# Substitutions in a nanobody against a DUF3813 domain-containing protein

The target is a DUF3813 domain-containing protein from Bacillaceae.

Target sequence: MGNRLFQQARNAVEQAEMQVQSATTPEQLALAQEEILKAKNNLSSAFAQSTTAEKRQLAELQNNIENLEQTLPEEMS

Starting nanobody, numbered sequentially along the chain: EVQLVESGGGLVQAGESLRLSCAASGSISDFNTAGWYRQPPGKQREGVAAISRYGSTNYAESVKGRFAISKANAKNTVYLQMNSLRPEDTAVYYCKVLKGRDQYWGQGTQVTVSS

Predicted structure:
């Protein structure tokens, strides 16, 4: 159970990172920001259900998504 | 601290291929992602391709089917195979990696595609 939620959170973080890496248009950047939000939600769920062994890896994923978010411009509107 | 050095750029004719290399000073198995950006003349830098440390890849629509990103962990090197090159692929190509909360960029290598 916790392994599945951990894998979902890792996958969501990976997708957000890859979307930011590849984005070339404002629409793609907006999708990247949506993927970041999804990754944050998946991380929250994974933390709530995580084993002690998973918490360190989830904390690293949390830091990754936070750093990724800081690499994007703040929404102007 | 990671240093990235791109190589393999140059002048080629349309339809030809090039392979770019990005040599890292540290182990690339520790990178969260690695990827390639390019900056065409007079345009903003744009993402081209990315690879996760688990091997998943993603590409800009303009290069899908023509470019392939890969890595060789044992050589600490990320590659970009560029096939069927077009004049609009002309740009300075940059390697970028994410490791933890840090992002590292190479200095860039010029690719020029003539008709």
């Amino acid at each position: 159970m916790g392994n599945r939620l951990f894998q979902q959170a890792r996958n969501a973080v990976e997708q957000a990172e890859m979307q930011v890496q590849s984005a070339t248009t404002p629409e793609q950047l907006a999708l990247a920001q949506e993927e970041i939000l999804k990754a944050k939600n998946n991380l929250s769920s994974a933390f709530a259900q995580s084993t002690t062994a998973e918490k360190r890896q989830l904390a690293e994923l949390q830091n990754n998504i936070e750093n990724l978010e800081q690499t994007l411009p703040e929404e102007m509107s | 601290e990671v240093q990235l050095v791109e190589s393999g750029g140059g002048l080629v004719q349309a339809g030809e291929s090039l392979r770019l290399s990005c040599a890292a000073s540290g182990s690339i198995s520790d990178f969260n992602t690695a990827g390639w950006y390019r900056q065409p003349p007079g345009k903003q830098r744009e993402g081209v391709a990315a690879i996760s440390r688990y091997g998943s890849t993603n590409y800009a629509e303009s290069v899908k089917g023509r470019f392939a990103i890969s890595k060789a962990n044992a050589k600490n090197t990320v590659y970009l195979q560029m096939n069927s090159l077009r004049p609009e692929d002309t740009a300075v190509y940059y390697c970028k990696v994410l490791k933890g909360r840090d992002q590292y960029w190479g200095q860039g290598t010029q690719v020029t595609v003539s008709s």

Every structure here is a computed model, and every binding outcome is a prediction drawn from those models rather than a measurement.

## N32L and L98N

The first design pairs N32L in CDR1 with L98N in CDR3 and is predicted to bind more weakly than the start. A polar amide and a hydrophobic side chain trade places, but neither nanobody settles into a reliable position on the target, so contacts cannot explain the drop. The starting sequence remains the current lead.

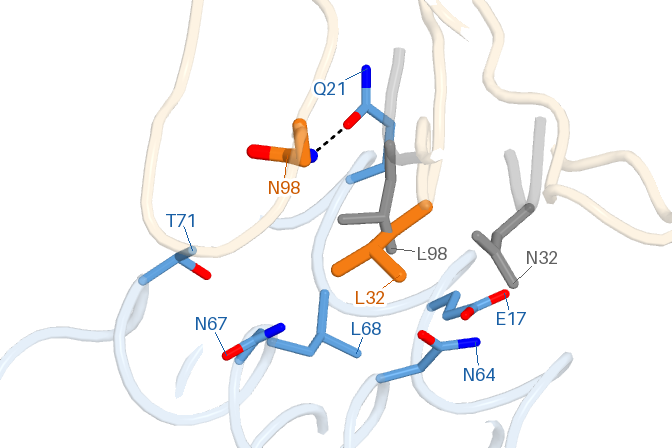
N32L and L98N near target Glu17, Gln21 and Thr71, with old side chains gray, new ones orange and target residues blue. Here and below, any dashes link polar atoms that lie close in one sampled model; a bond that most other predictions lack is treated as absent in the text.

## S52H

With S52H in CDR2, computed binding goes up. The model now finds a definite placement, in which His52 rests against the target's Glu14 and Met18 and hydrogen-bonds to its Glu17. Histidine reaches farther than serine and combines a flat ring with polar nitrogens, which probably suits this partly acidic, partly hydrophobic helix face. This design becomes the current lead.

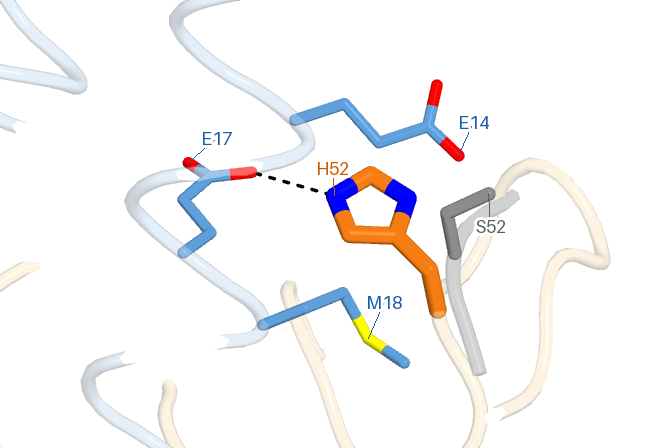
S52H beside target Glu14, Glu17 and Met18.

## H52Y and S56N

Combining H52Y and S56N in CDR2 is expected to hurt badly. In the current lead, His52 bonds to target Glu17 and Ser56 to target Glu14, whereas the variant cannot be placed reliably. Larger side chains may spoil the geometry of those hydrogen bonds, though either substitution could be responsible. Both are dropped.

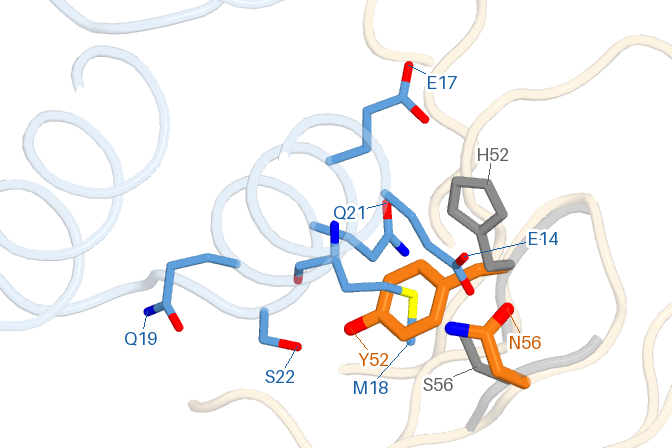
H52Y and S56N overlaid on the earlier pose, near target Glu14, Glu17 and Met18.

## N32D, Y54F, G100N and D102Q

This design carries N32D in CDR1, Y54F in CDR2, and G100N and D102Q in CDR3, and it is predicted to bind far more weakly. Its position on the target becomes uncertain. Asn32 had hydrogen-bonded to target Glu17, which an aspartate might repel. Tyr54 had lain against target Arg10 and Glu14, while Gly100 and Asp102 only grazed the target around Thr71. No single cause is isolated, and none of the four is kept.

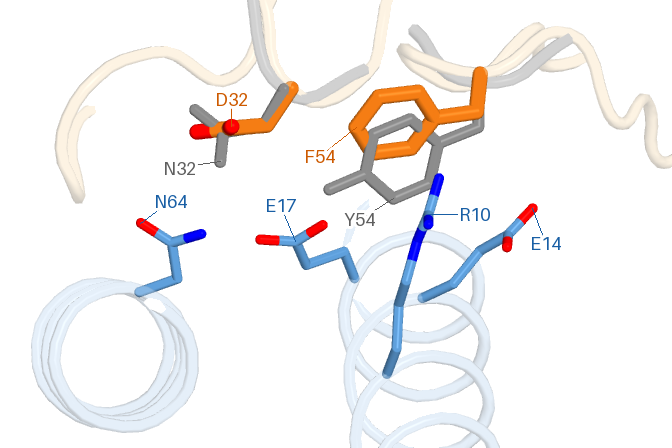
Y54F and N32D overlaid on the earlier pose, with target Arg10, Glu14, Glu17 and Asn64.

## G35S

G35S, in CDR1, is predicted to be very harmful. Gly35 only brushes target Gln21, yet serine leaves the model without a dependable complex. So light a contact explains little; perhaps there is no room for a side chain here. Glycine stays.

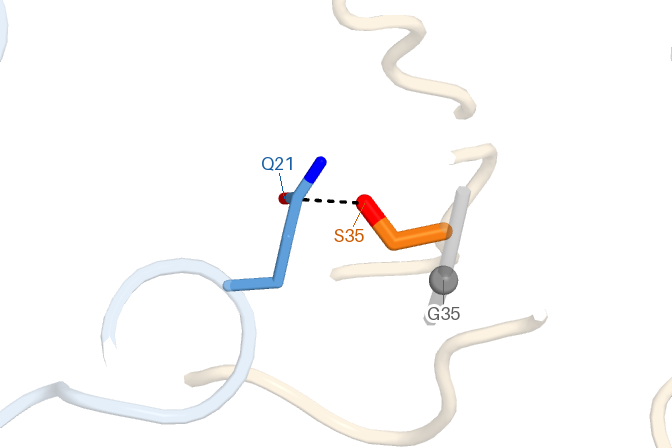
G35S next to target Gln21.

## R101L

Computed binding goes down with R101L in CDR3. Arg101 lies against target Asn67, and with leucine the placement is no longer trustworthy. A shorter, purely hydrophobic side chain is probably a poor partner for this polar surface, so the current lead keeps arginine.

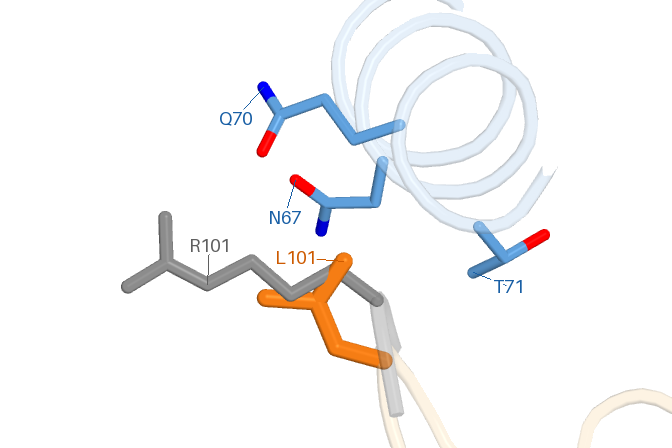
R101L near target Asn67, Gln70 and Thr71.

## N58R and L98I

A design with N58R in CDR2 and L98I in CDR3 is predicted to bind more tightly. Asn58 scarcely reached the target's Met18 and Ser22, but the longer Arg58 lies along Met18 and hydrogen-bonds to Gln15 and Gln19. Ile98 meets target Val20 and Gln21, whereas Leu98 met Thr71.

Elsewhere, the binder's His52 settles against Glu17 and its Arg101 bonds to Asn67, while its Asn32 and Lys96 lose some packing. Arginine's reach is an attractive explanation, but the credit cannot be divided. Both substitutions enter the current lead.

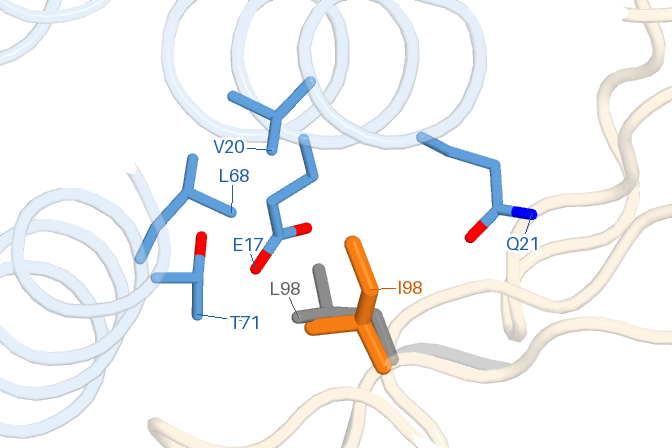
L98I among target Val20, Gln21, Leu68 and Thr71.

## S56I and G100S

S56I in CDR2, together with G100S in CDR3, sends computed binding sharply down. No reliable complex emerges. Isoleucine cannot make Ser56's side-chain hydrogen bond to target Glu14, and serine may restrict the loop where Gly100 skimmed target Asn67, Leu68 and Thr71. Either could matter, and both are discarded.

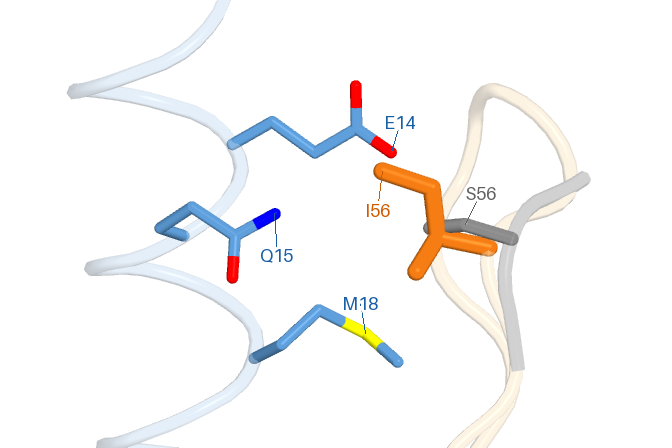
S56I overlaid on the earlier pose, beside target Glu14, Gln15 and Met18.

## V97D

V97D, in CDR3, is expected to hurt. Valine and aspartate alike make only glancing contact with target Gln21, so the effect is probably indirect. The binder's Asn32 loses its hydrogen bond to Glu17, and its Lys96 loses one to the backbone of Gln21. Binder Thr33 now bonds to Gln21 through its backbone instead of its side chain. Tyr54 gains packing against target Arg10 and Glu14, apparently too little to compensate. Valine is retained.

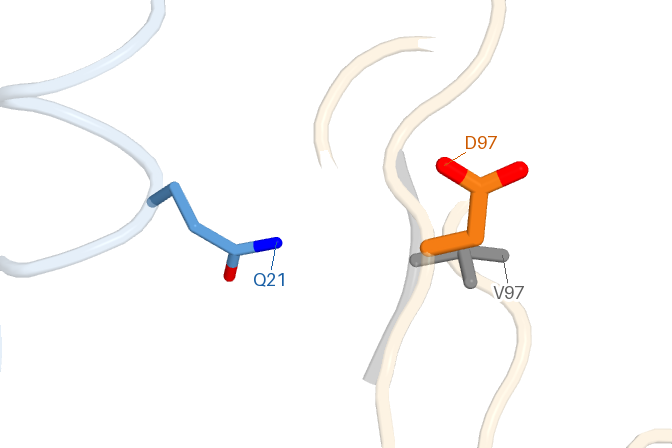
V97D near target Gln21.

## H52S, R58N, R101I and D102N

Reverting CDR2 with H52S and R58N, while adding R101I and D102N in CDR3, is predicted to be very harmful. The model cannot position this variant with confidence. It gives up the side chains that hydrogen-bonded to the target's Glu17, Gln15, Gln19 and Asn67, along with Asp102's faint contact with Thr71. Those losses plausibly add up, and the current lead is unchanged.

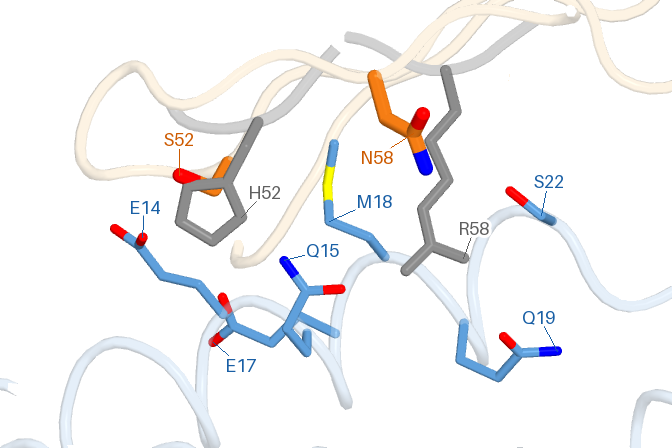
H52S and R58N facing target Glu14, Gln15, Glu17, Met18 and Gln19.

## S56D

On its own, S56D in CDR2 is predicted to be harmless, with binding about the same. Serine's hydrogen bond to target Glu14 gives way to packing against that residue, despite the closeness of two negative charges. The bond therefore seems dispensable, which cautions against blaming its loss for the designs containing S56N or S56I. With nothing gained, serine stays.

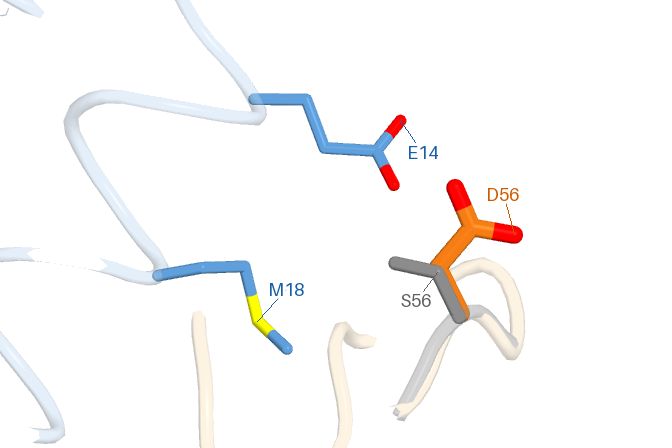
S56D beside target Glu14 and Met18.

## Y54R

The CDR2 substitution Y54R is expected to help. In the current lead, Tyr54 makes only marginal contact with target Glu14. Arg54 forms a salt bridge with that glutamate and lies against both it and target Arg10, and the binder's framework residue Tyr37 gains a hydrogen bond to the backbone of Ala23. The favorable charge pair appears to outweigh any repulsion from Arg10. Y54R is carried forward.

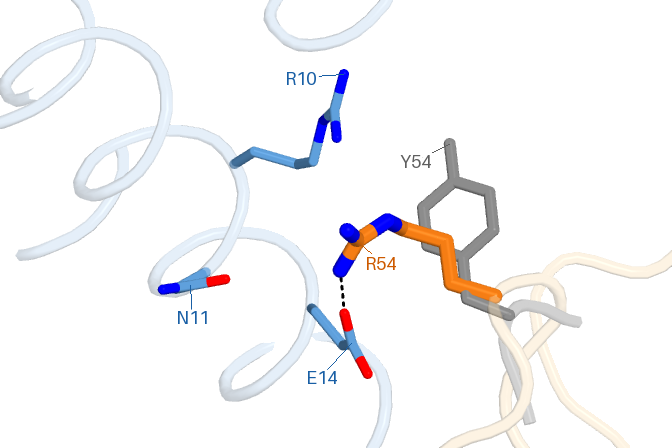
Y54R with target Arg10, Asn11 and Glu14.

## R53S, I98R, R101K and Q103L

Computed binding rises with R53S in CDR2 plus I98R, R101K and Q103L in CDR3. Ile98 sat against the target's Val20, Gln21 and Leu68. Arg98 instead forms a salt bridge with Glu17, hydrogen-bonds to Asn64 and lies along Leu68 and Thr71, linking two helical stretches of the target. Leu103 gives up glutamine's hydrogen bond to Thr71 but covers Thr71, Glu74 and Glu75. Lys101 preserves arginine's packing against Asn67 and Gln70, and neither residue at position 53 engages the target steadily.

Nearby, binder Lys96 gains a salt bridge with Glu75, Asn32 switches its bond from Glu17 to Asn64, and Ala50 meets Gln21. Binder Thr33 and Tyr37 lose contacts with Met18 and Ser22, respectively. Better charge pairing may drive the gain, but no substitution is tested alone. All four join the current lead.

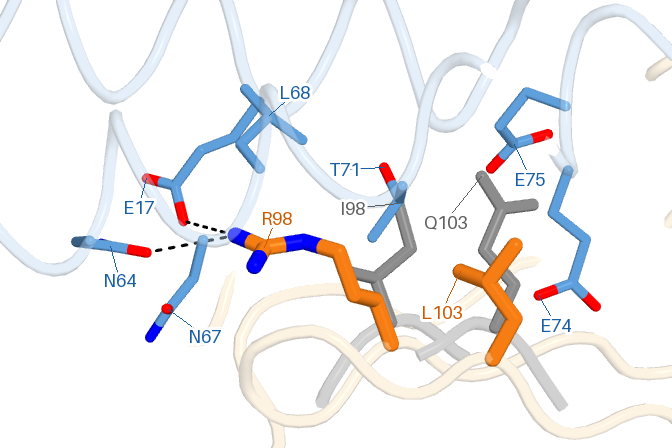
I98R and Q103L among target Glu17, Asn64, Leu68, Thr71, Glu74 and Glu75.

## H52S, R98L, K101P and L103N

With H52S in CDR2 and R98L, K101P and L103N in CDR3, the nanobody is predicted to bind much more weakly. No convincing placement remains. Target Glu17 loses both its histidine and its arginine partner, proline may distort the loop beside target Asn67, and asparagine lacks the hydrophobic surface that Leu103 laid over Thr71. Their shares in the loss are unknown, and none is adopted.

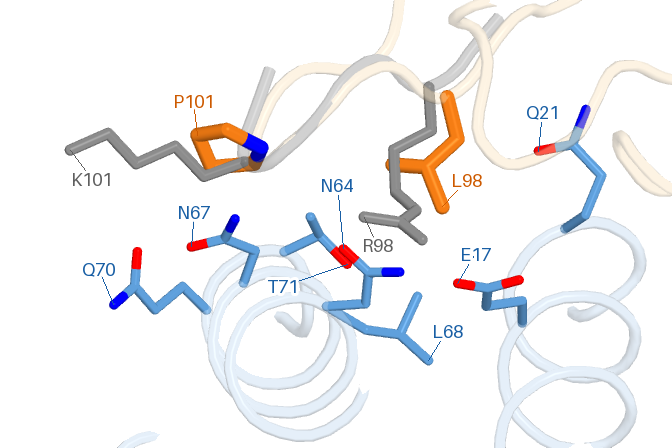
R98L and K101P near target Glu17, Asn64, Asn67 and Gln70.

## I28L

I28L, in CDR1, leaves computed binding essentially unchanged. Neither isoleucine nor leucine has lasting contact with the target, so exchanging these similar side chains would be expected to matter little. The current lead keeps Ile28.

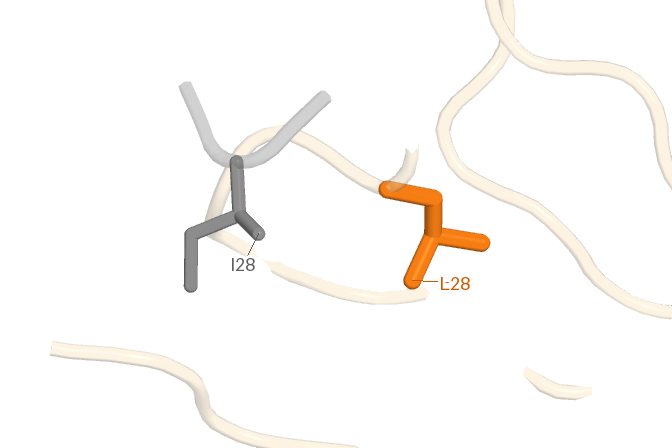
I28L with the earlier binder overlaid on the new pose, and no target residue near enough to draw.

## K96N

K96N, in CDR3, is expected to hurt greatly. Lys96 forms a salt bridge with target Glu75 and bonds to target Gln21 through its own backbone. Asn96 still hydrogen-bonds to Gln21, but it is short and uncharged, and the salt bridge disappears.

The binder's Asn32 and Arg98 also lose their bonds to Asn64, and its Tyr37 leaves Thr24. New bonds from Asn32 to Glu17 and from Tyr37 to Gln21 do not make up the difference. The charge pair probably helps hold the surrounding interface in place, and lysine stays.

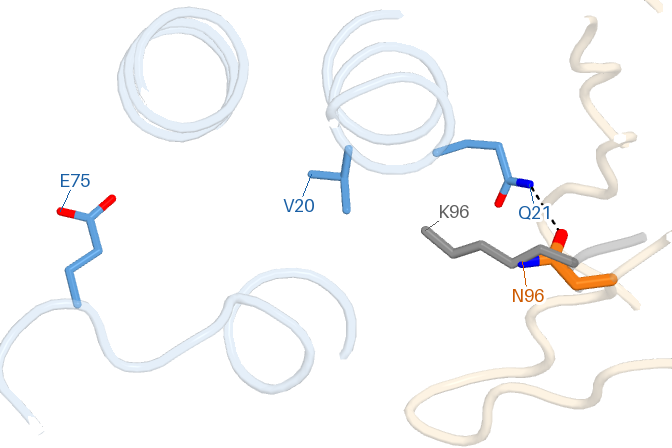
K96N with target Val20, Gln21 and Glu75.

## N32D, T33S, R58Q and R98G

N32D and T33S in CDR1, R58Q in CDR2 and R98G in CDR3 together make computed binding fall steeply. The complex becomes too uncertain to interpret. All four original residues hydrogen-bonded to the target: Asn32 and Arg98 to Asn64, Thr33 to Gln21, and Arg58 to Gln15 and Gln19. Losing Arg98's salt bridge while adding an acid near Glu17 may be especially costly, though this is not isolated. The current lead stands.

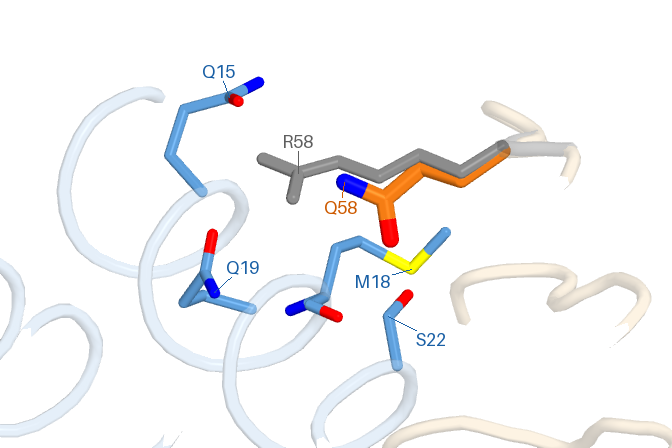
R58Q overlaid on the earlier pose, near target Gln15, Met18, Gln19 and Ser22.

## The resulting design

The best design overall carries S52H, R53S, Y54R, N58R, L98R, R101K and Q103L relative to the start. It is predicted to bind far more tightly, and its interface is modeled with confidence.

Final sequence: EVQLVESGGGLVQAGESLRLSCAASGSISDFNTAGWYRQPPGKQREGVAAIHSRGSTRYAESVKGRFAISKANAKNTVYLQMNSLRPEDTAVYYCKVRKGKDLYWGQGTQVTVSS

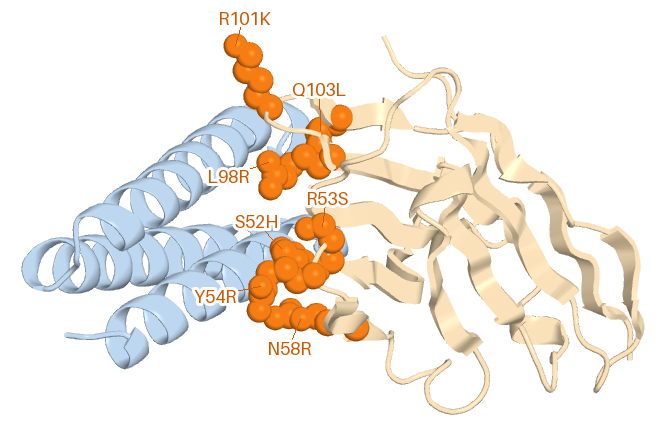
The whole final complex, with the target pale blue, the binder pale orange and side chains that differ from the start as orange spheres.

## What this target wants from a binder

The predictions favor long, positively charged side chains that reach the glutamates on the target's helices: Arg54 for Glu14, Arg98 for Glu17 and Lys96 for Glu75. They also favor histidine at binder position 52, which combines packing against Met18 with a hydrogen bond to Glu17. Single substitutions support His52, Arg54 and Lys96, while the evidence for Arg98 comes from combinations.

Around these, the models favor Arg58 reaching target Gln15 and Gln19, a long basic residue at 101 against Asn67 and Gln70, and Leu103 over Thr71. The binder's Thr33, Tyr37 and Ala50 gather around target Gln21, and its Asn32 bonds to Asn64. Position 56 tolerates serine or aspartate, and position 28 isoleucine or leucine.

The predictions argue against asparagine at binder position 96, leucine at 101, serine at 35 and aspartate at 97. Positions 35 and 97 hardly contact the target, a reminder that a residue can matter to predicted binding even when it makes little direct contact.